Editing a minibinder against a Gemmata TIGR03067 domain

The binder covers a stretch of strands and neighboring loops on a TIGR03067 domain-containing protein from Gemmata. Aromatic and aliphatic side chains make up much of this surface, with lysine, arginine and glutamine around them.

Target sequence: MWYFAIRTPEPRDDFGRFQGEWKLTVADREKQMPITVRVSGDKWTWLVGGTDQKRYAMTLRPDTNPKEIDLTQLTADDAPLQERRGESTGAVVLRGIYTIEGDKAKLVTAPSPLPRPTTFDADDGPPVWVLELQGR

Starting binder, 81 residues: MTVEELIEELKEVNAMYDNGEVTREEFVELLDEVANKAGNIGTDFIQDYRLGLKTPKEYDEFLDTMYEFMKLYAELKKKAQ

The predicted pose of the binder on its target:
């Protein structure tokens, strides 16, 4: 009977751990844009003052080291945003690495075709982004 | 378009309200339209900074102006209550 105790569901994978609303800040800066990130399914929405400003589709590769995240920028209609590159067109993809533990996540990204960052600690690397969970 | 220009837009909207050219509801709608533009410019800047396209000095200067915008917007929103 004791082994039938109801187990409260916890997120079982990083996809589940990302779900909810997060405060987005840039590490090591005192001033911040007041950005909330709502993560619902594979969709990220950046909000300022309750208004949607940017949207992305998330893809995770949690089995790599460091763990990998891709954010494909979306139009308002949730289609991949296309940018013209001469005679071709390509999706806007931010390729990154992440950690997520408890109520905190961090990530660093670079735009395709630049190489995915391999560390959070590069002296001249891209800024580190911090997410602090506000609610699920 | 720049955040400085959006600060000027807030002042113009305020003048229209003070002159009776718009209703309270129209005033709020116009303020929020300007704020939406500021949010778009702000999130574009933050994305550029994330990508290494802006320096820390540019970041601080941009956020100083954005804070000025947000302060004025908040004051005008209170005025409309």
């Amino acid at each position: 009977m004791w082994y039938f105790a109801i187990r409260t569901p916890e997120p079982r994978d990083d996809f589940g751990r990302f779900q909810g609303e997060w405060k987005l800040t840039v590490a090591d800066r005192e001033k911040q844009m007041p950005i909330t990130v709502r993560v619902s399914g594979d969709k990220w929405t950046w909000l300022v003052g309750g208004t949607d400003q940017k949207r992305y589709a998330m893809t995770l590769r949690p089995d790599t080291n460091p763990k990998e995240i891709d954010l494909t920028q979306l139009t308002a209609d949730d289609a991949p945003l296309q940018e013209r590159r001469g005679e071709s067109t390509g999706a806007v993809v931010l390729r990154g690495i992440y950690t997520i533990e408890g109520d905190k996540a961090k990530l660093v990204t670079a735009p395709s075709p630049l190489p995915r960052p391999t560390t959070f600690d590069a002296d001249d690397g891209p800024p580190v982004w911090v997410l602090e969970l506000q609610g699920r | 378009m720049t955040v400085e220009e959006l600060i000027e837009e807030l002042k113009e909207v305020n003048a229209m309200y003070d002159n009776g050219e718009v209703t309270r509801e129209e005033f709020v709608e116009l303020l929020d339209e300007v704020a939406n533009k500021a949010g778009n410019i702000g999130t574009d800047f933050i994305q550029d900074y994330r990508l290494g396209l802006k320096t820390p000095k540019e970041y601080d200067e941009f956020l100083d102006t954005m804070y000025e915008f947000m302060k004025l917007y908040a004051e005008l929103k209170k005025k409309a209550q």

Helix 2 of the binder lies across the target's strands, near Trp46, Gln53, Lys54 and Trp129, while helix 3 follows the target loop from Arg29 to Pro34. All structures and outcomes here come from computation, not measurement. Each mutant is made by editing the working design, the best binder so far, and is compared with it.

What happens when tyrosine 59 is changed to glutamine?

Prediction: Computed binding goes down sharply. Binder Tyr59 rests against target Val26, Arg29 and Lys31 and hydrogen bonds to the Lys31 backbone. The mutant has no reliable bound position, which suggests that glutamine's hydrogen bonding cannot replace a broad ring against this loop.

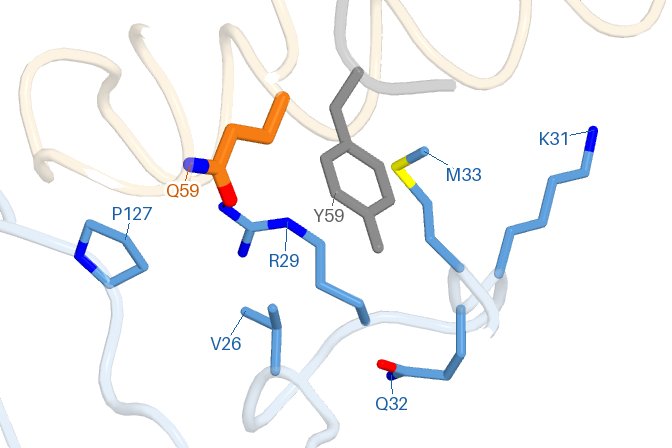
Tyrosine 59 to glutamine near target Val26, Arg29 and Lys31, with the old side chain gray, the new one orange and target residues blue. In every panel, a dashed line is a polar contact in that particular model; only those that persist from model to model count as bonds in the text.

What comes of glutamate 5 to aspartate, isoleucine 46 to valine and leucine 63 to methionine?

Prediction: Computed binding goes up, and this mutant becomes the working design. Binder position 5 makes no lasting contact either way. Binder Val46 keeps target Met33, Ile35 and Trp46 but no longer reaches Trp129, and binder Met63 meets target Lys31, Gln32 and Met33 as leucine does. The contacts do not explain the gain or single out an edit.

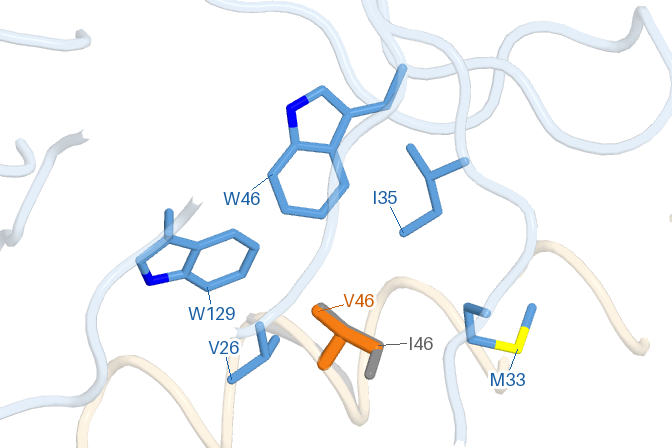
Isoleucine 46 to valine, with target Met33, Ile35, Trp46 and Trp129.

How does the binder respond to proline 56 to tryptophan, tyrosine 59 to arginine and tyrosine 67 to isoleucine?

Prediction: Computed binding goes far down, and the binder cannot be placed with confidence. Binder Pro56 only grazes target Arg29, but the two tyrosines hydrogen bond to the target backbone at Lys31 and Gln32. Losing the ring at 59 is a plausible cause, especially with a positive charge arriving beside target Arg29.

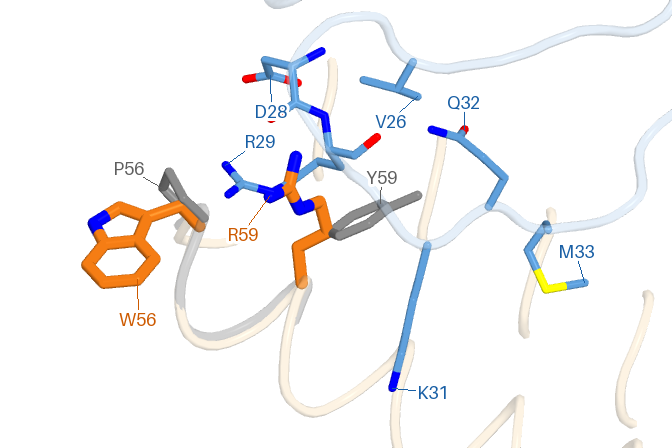
Proline 56 to tryptophan and tyrosine 59 to arginine, laid onto the earlier design's pose near target Arg29 and Lys31.

What about asparagine 36 to serine, glycine 39 to alanine and methionine 70 to phenylalanine?

Prediction: Computed binding goes down. The shorter binder Ser36 loses the hydrogen bond to target Gln53. Binder Ala39 gains contact with target Val48, and binder Phe70 meets target Met33 in place of Pro34. The lost bond may matter, but the three effects cannot be separated.

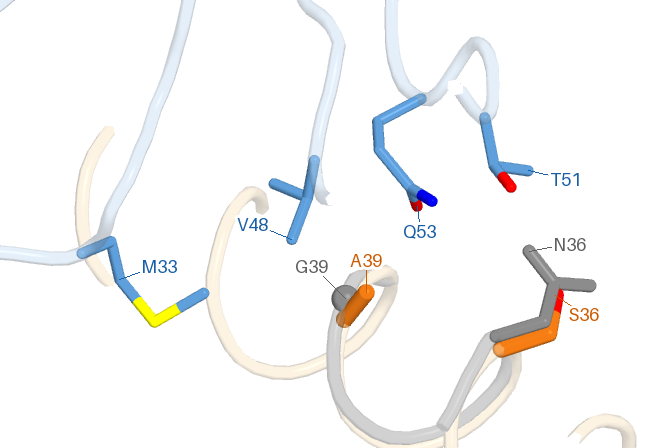
Glycine 39 to alanine and asparagine 36 to serine, with target Val48, Thr51 and Gln53.

What does arginine 50 to glutamine do?

Prediction: Computed binding goes up, so the edit is carried forward. Binder Arg50 lies against target Trp46 and Trp129 and hydrogen bonds to Tyr56. Gln50 instead contacts target Val26 and Trp129, while binder Gln47 picks up the contact with Trp46. This largely nonpolar patch may prefer a smaller, uncharged side chain.

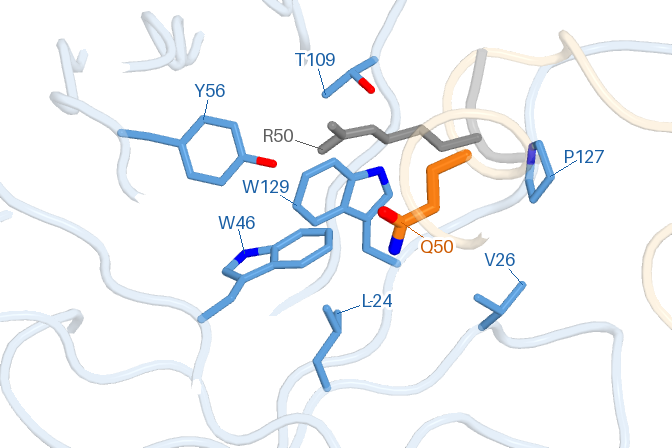
Arginine 50 to glutamine, with target Val26, Trp46, Tyr56 and Trp129.

How does aspartate 60 to tyrosine fare?

Prediction: Computed binding goes down steeply. Binder Asp60 forms a salt bridge with target Arg29, and with tyrosine there no dependable complex emerges. The charge pair probably helps hold helix 3 on the loop, though the ring's bulk could also interfere.

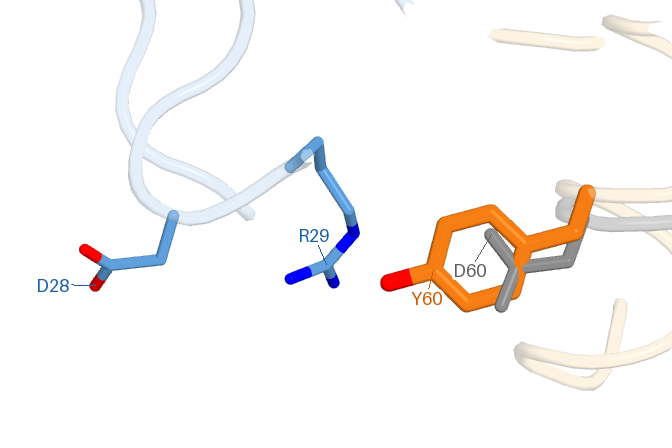
Aspartate 60 to tyrosine, with target Asp28 and Arg29.

What follows from glutamine 50 to glutamate, tyrosine 59 to isoleucine and methionine 66 to leucine?

Prediction: Computed binding goes down by a wide margin, leaving the binder's placement uncertain. The edits put a charge where binder Gln50 meets target Val26 and Trp129, remove the tyrosine bonded to the target Lys31 backbone, and reshape a contact with target Met33. Either of the first two could plausibly account for the drop.

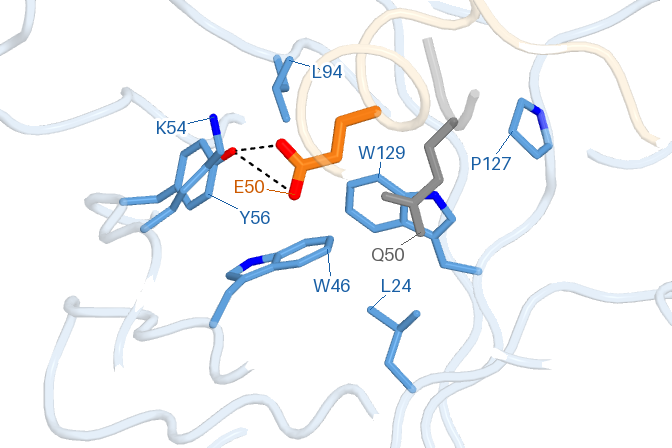
Glutamine 50 to glutamate, with target Trp46, Tyr56 and Trp129.

What is the effect of aspartate 64 to glycine?

Prediction: Computed binding stays about level, and the working design stands. The salt bridge from binder Asp64 to target Lys31 disappears, and glycine hardly reaches the lysine. This pair seems dispensable, perhaps because water competes for it and other binder residues still hold Lys31.

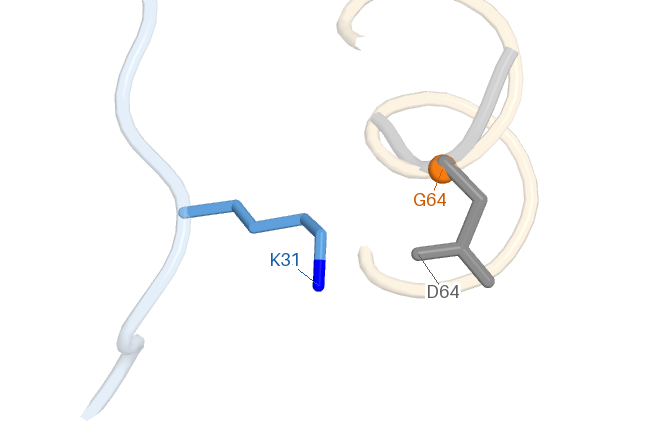
Aspartate 64 to glycine, with target Lys31.

And asparagine 40 to aspartate?

Prediction: Computed binding hardly moves, so the edit is left behind. Binder Asp40 keeps the backbone hydrogen bond with target Gln53 and adds a salt bridge to Lys54. Meanwhile binder Asn36 trades a hydrogen bond to target Gln53 for one to Thr51. The new bridge may add little because binder Asp44 already pairs with that lysine.

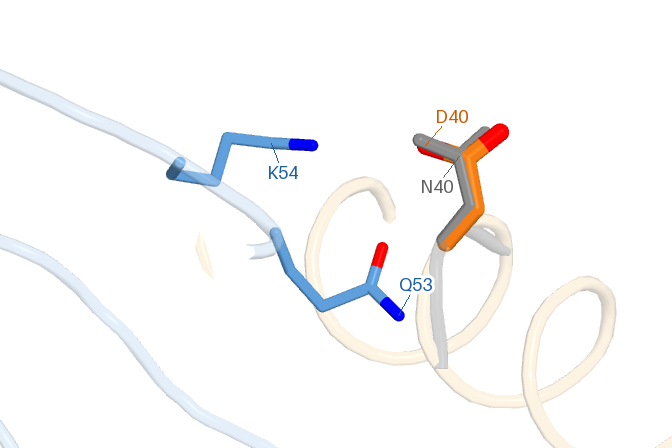
Asparagine 40 to aspartate, with target Gln53 and Lys54.

What happens with asparagine 36 to aspartate, threonine 43 to aspartate and tyrosine 67 to glutamate?

Prediction: Computed binding goes down sharply, despite new salt bridges from binder Asp43 to target Lys54 and binder Glu67 to target Lys31. Position 43 gives up target Ile35 and Trp46, position 36 loses its hydrogen bonds to target Gln53, and position 67 loses its bond to the target Gln32 backbone. Added charge pairs apparently cannot repay this loss of close fit.

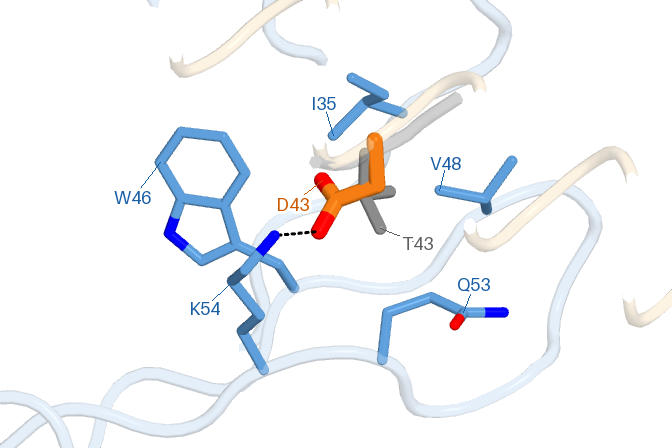
Threonine 43 to aspartate, with target Ile35, Trp46, Val48 and Lys54.

Where do valine 46 to isoleucine, proline 56 to glutamate and methionine 66 to glutamate lead?

Prediction: Computed binding goes down. Binder Ile46 touches the same target residues as valine, binder Glu56 gains a salt bridge to target Arg29, and binder Glu66 stays against target Met33. The contacts show no clear cause, though a charge beside that nonpolar methionine may be costly.

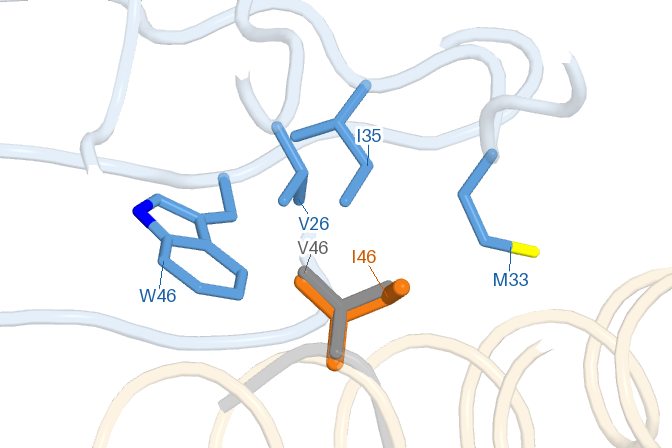
Valine 46 to isoleucine, with target Met33, Ile35 and Trp46.

What does proline 56 to serine bring?

Prediction: Computed binding is essentially unchanged, and proline stays. Binder Ser56 hydrogen bonds to target Arg29, which proline only brushes. An extra bond to an arginine already paired with binder Asp60 seems to be worth little.

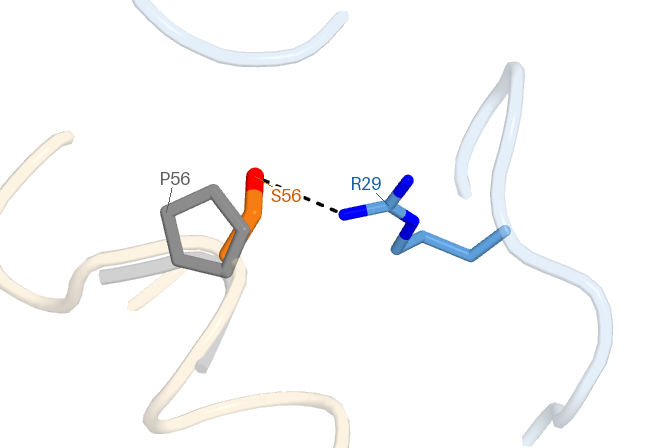
Proline 56 to serine, with target Arg29.

How do glutamine 47 to isoleucine, tyrosine 49 to lysine and methionine 63 to glutamate turn out?

Prediction: Computed binding goes far down, with no trustworthy bound arrangement. Binder Gln47 hydrogen bonds to target Tyr56 and Gln73, which an isoleucine side chain cannot do. Binder Tyr49 covers target Val26, Arg29 and Pro127, and binder Met63 lines the target loop at Lys31 to Met33. Swapping these two for charges probably compounds the loss, but no edit is tested alone.

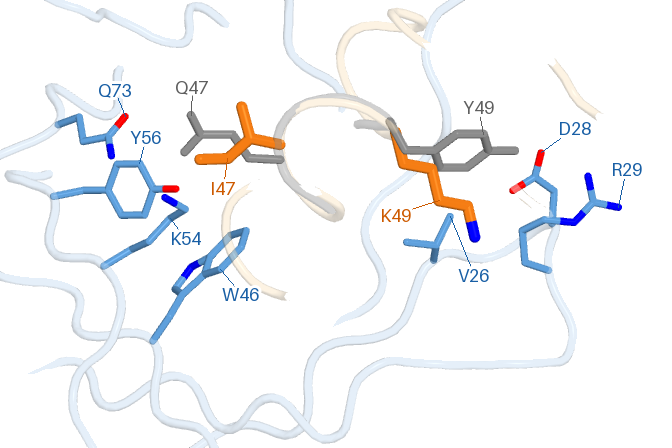
Glutamine 47 to isoleucine and tyrosine 49 to lysine, laid onto the earlier design's pose near target Val26, Arg29, Tyr56 and Gln73.

What results from threonine 43 to tyrosine?

Prediction: Computed binding goes down. Binder Tyr43 gains target Val48 and a hydrogen bond to Tyr56, but loses Ile35. Binder Val46 and Gln47 both lose contact with target Trp46, although binder Gln50 finds new hydrogen bonds. The large ring likely pushes helix 2 out of its close fit.

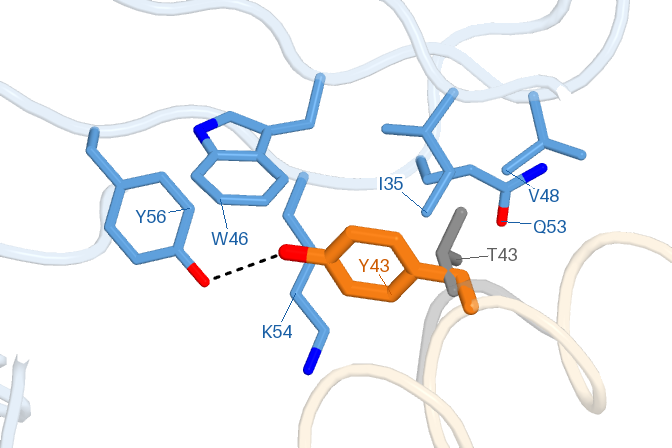
Threonine 43 to tyrosine, with target Ile35, Trp46, Val48 and Tyr56.

What about aspartate 44 to glutamate?

Prediction: Computed binding holds steady, and aspartate is retained. Binder Glu44 keeps the salt bridge with target Lys54 and also lies along its side chain. Elsewhere binder Gln50 gains hydrogen bonds while two packing contacts lapse. The flexible lysine appears to accept either length of acid.

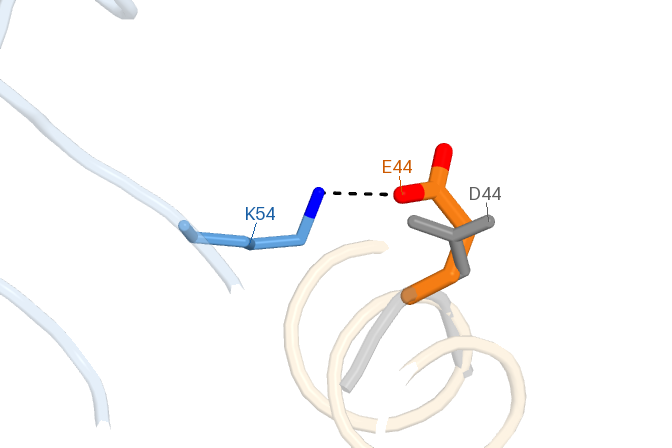
Aspartate 44 to glutamate, with target Lys54.

What comes of glycine 39 to alanine, tyrosine 67 to isoleucine and methionine 70 to leucine?

Prediction: Computed binding stays about the same, and the edits are set aside. Binder Ala39 meets target Val48 and Gln53, and binder Leu70 keeps target Pro34. Binder Ile67 remains against target Lys31 without the bond to the Gln32 backbone. This suggests that the earlier drops involving Ala39 or Ile67 owe more to their accompanying edits.

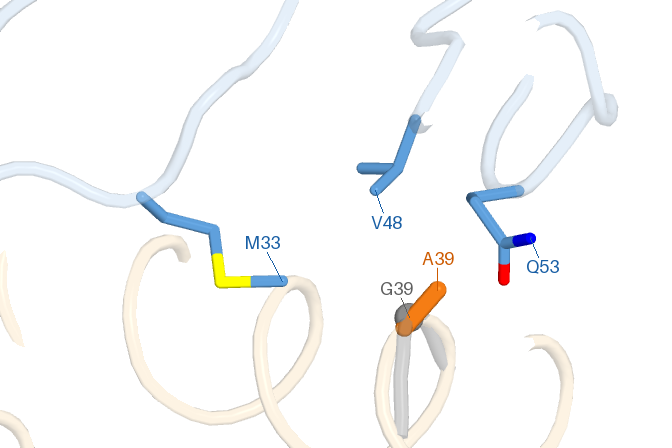
Glycine 39 to alanine, with target Met33, Val48 and Gln53.

How does tyrosine 59 to leucine fare?

Prediction: Computed binding goes down. Binder Leu59 still touches target Arg29 but loses both the packing and the backbone hydrogen bond at Lys31. Binder Tyr49 also slips off target Arg29, and binder Leu51 off target Ala110. Nonpolar bulk seems to do only part of the tyrosine's job.

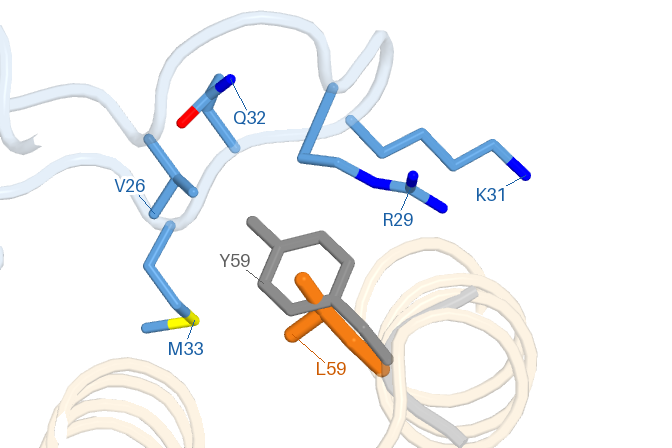
Tyrosine 59 to leucine, with target Val26, Arg29 and Lys31.

What is the effect of methionine 63 to alanine?

Prediction: Computed binding goes down heavily. Binder Ala63 reaches target Lys31 but neither Gln32 nor Met33, and binder Tyr59 and Tyr67 lose their packing against Lys31. A long nonpolar side chain here probably seats the loop for its neighbors too.

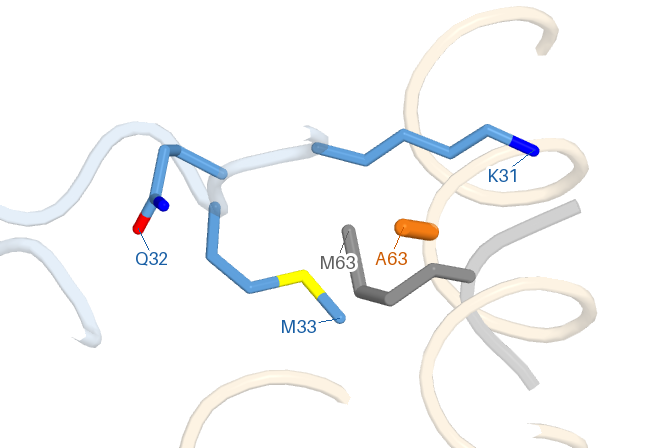
Methionine 63 to alanine, with target Lys31, Gln32 and Met33.

What does glutamine 50 to leucine do?

Prediction: Computed binding goes up, and the mutant becomes the working design. Binder Leu50 keeps target Val26 and Trp129, adds Trp46, and makes a backbone hydrogen bond with target Thr109. The progression from arginine through glutamine to leucine suggests that this patch rewards nonpolar packing.

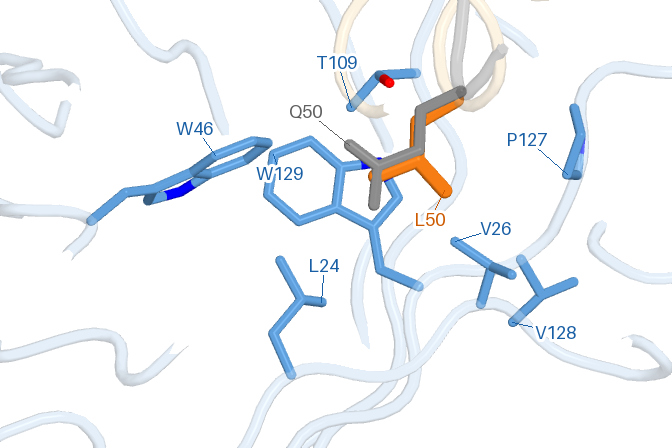
Glutamine 50 to leucine, with target Val26, Trp46, Thr109 and Trp129.

This mutant is the best design overall, with a confidently modelled interface and computed binding far above the start. It carries glutamate 5 to aspartate, isoleucine 46 to valine, arginine 50 to leucine and leucine 63 to methionine.

Final binder: MTVEDLIEELKEVNAMYDNGEVTREEFVELLDEVANKAGNIGTDFVQDYLLGLKTPKEYDEFMDTMYEFMKLYAELKKKAQ

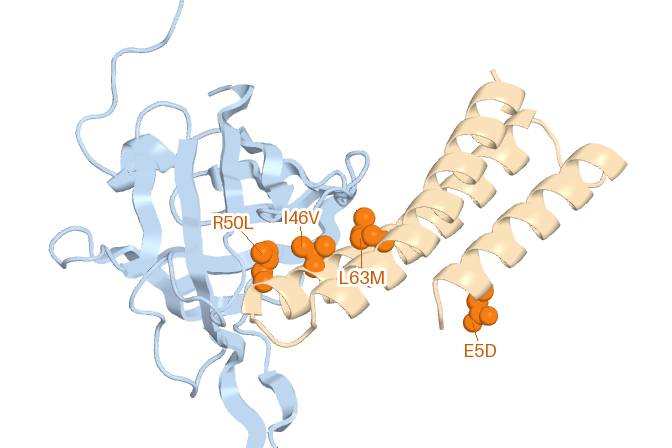
The whole final complex, with the target pale blue, the binder pale orange and side chains that differ from the start as orange spheres.

On helix 2, the predictions favor leucine at binder position 50, against target Val26, Trp46 and Trp129, and compact side chains such as Thr43 and Val46 over target Ile35 and Trp46. Binder Asn36, Gln47, Tyr49 and Leu51 supply the surrounding hydrogen bonds and packing, though none is tested alone. On helix 3, they favor tyrosine at 59 to grip the target loop, aspartate at 60 opposite target Arg29, and a long nonpolar residue such as methionine at 63.

The predictions leave some freedom at binder positions 40, 44, 56 and 64, where the tested single edits change little. They disfavor charge at 50, a bulky ring at 43 or 60, a small residue at 63, and any tested replacement for Tyr59. Extra salt bridges to the target's lysines and arginine bring no computed gain, so the predictions favor preserving close packing over adding charge.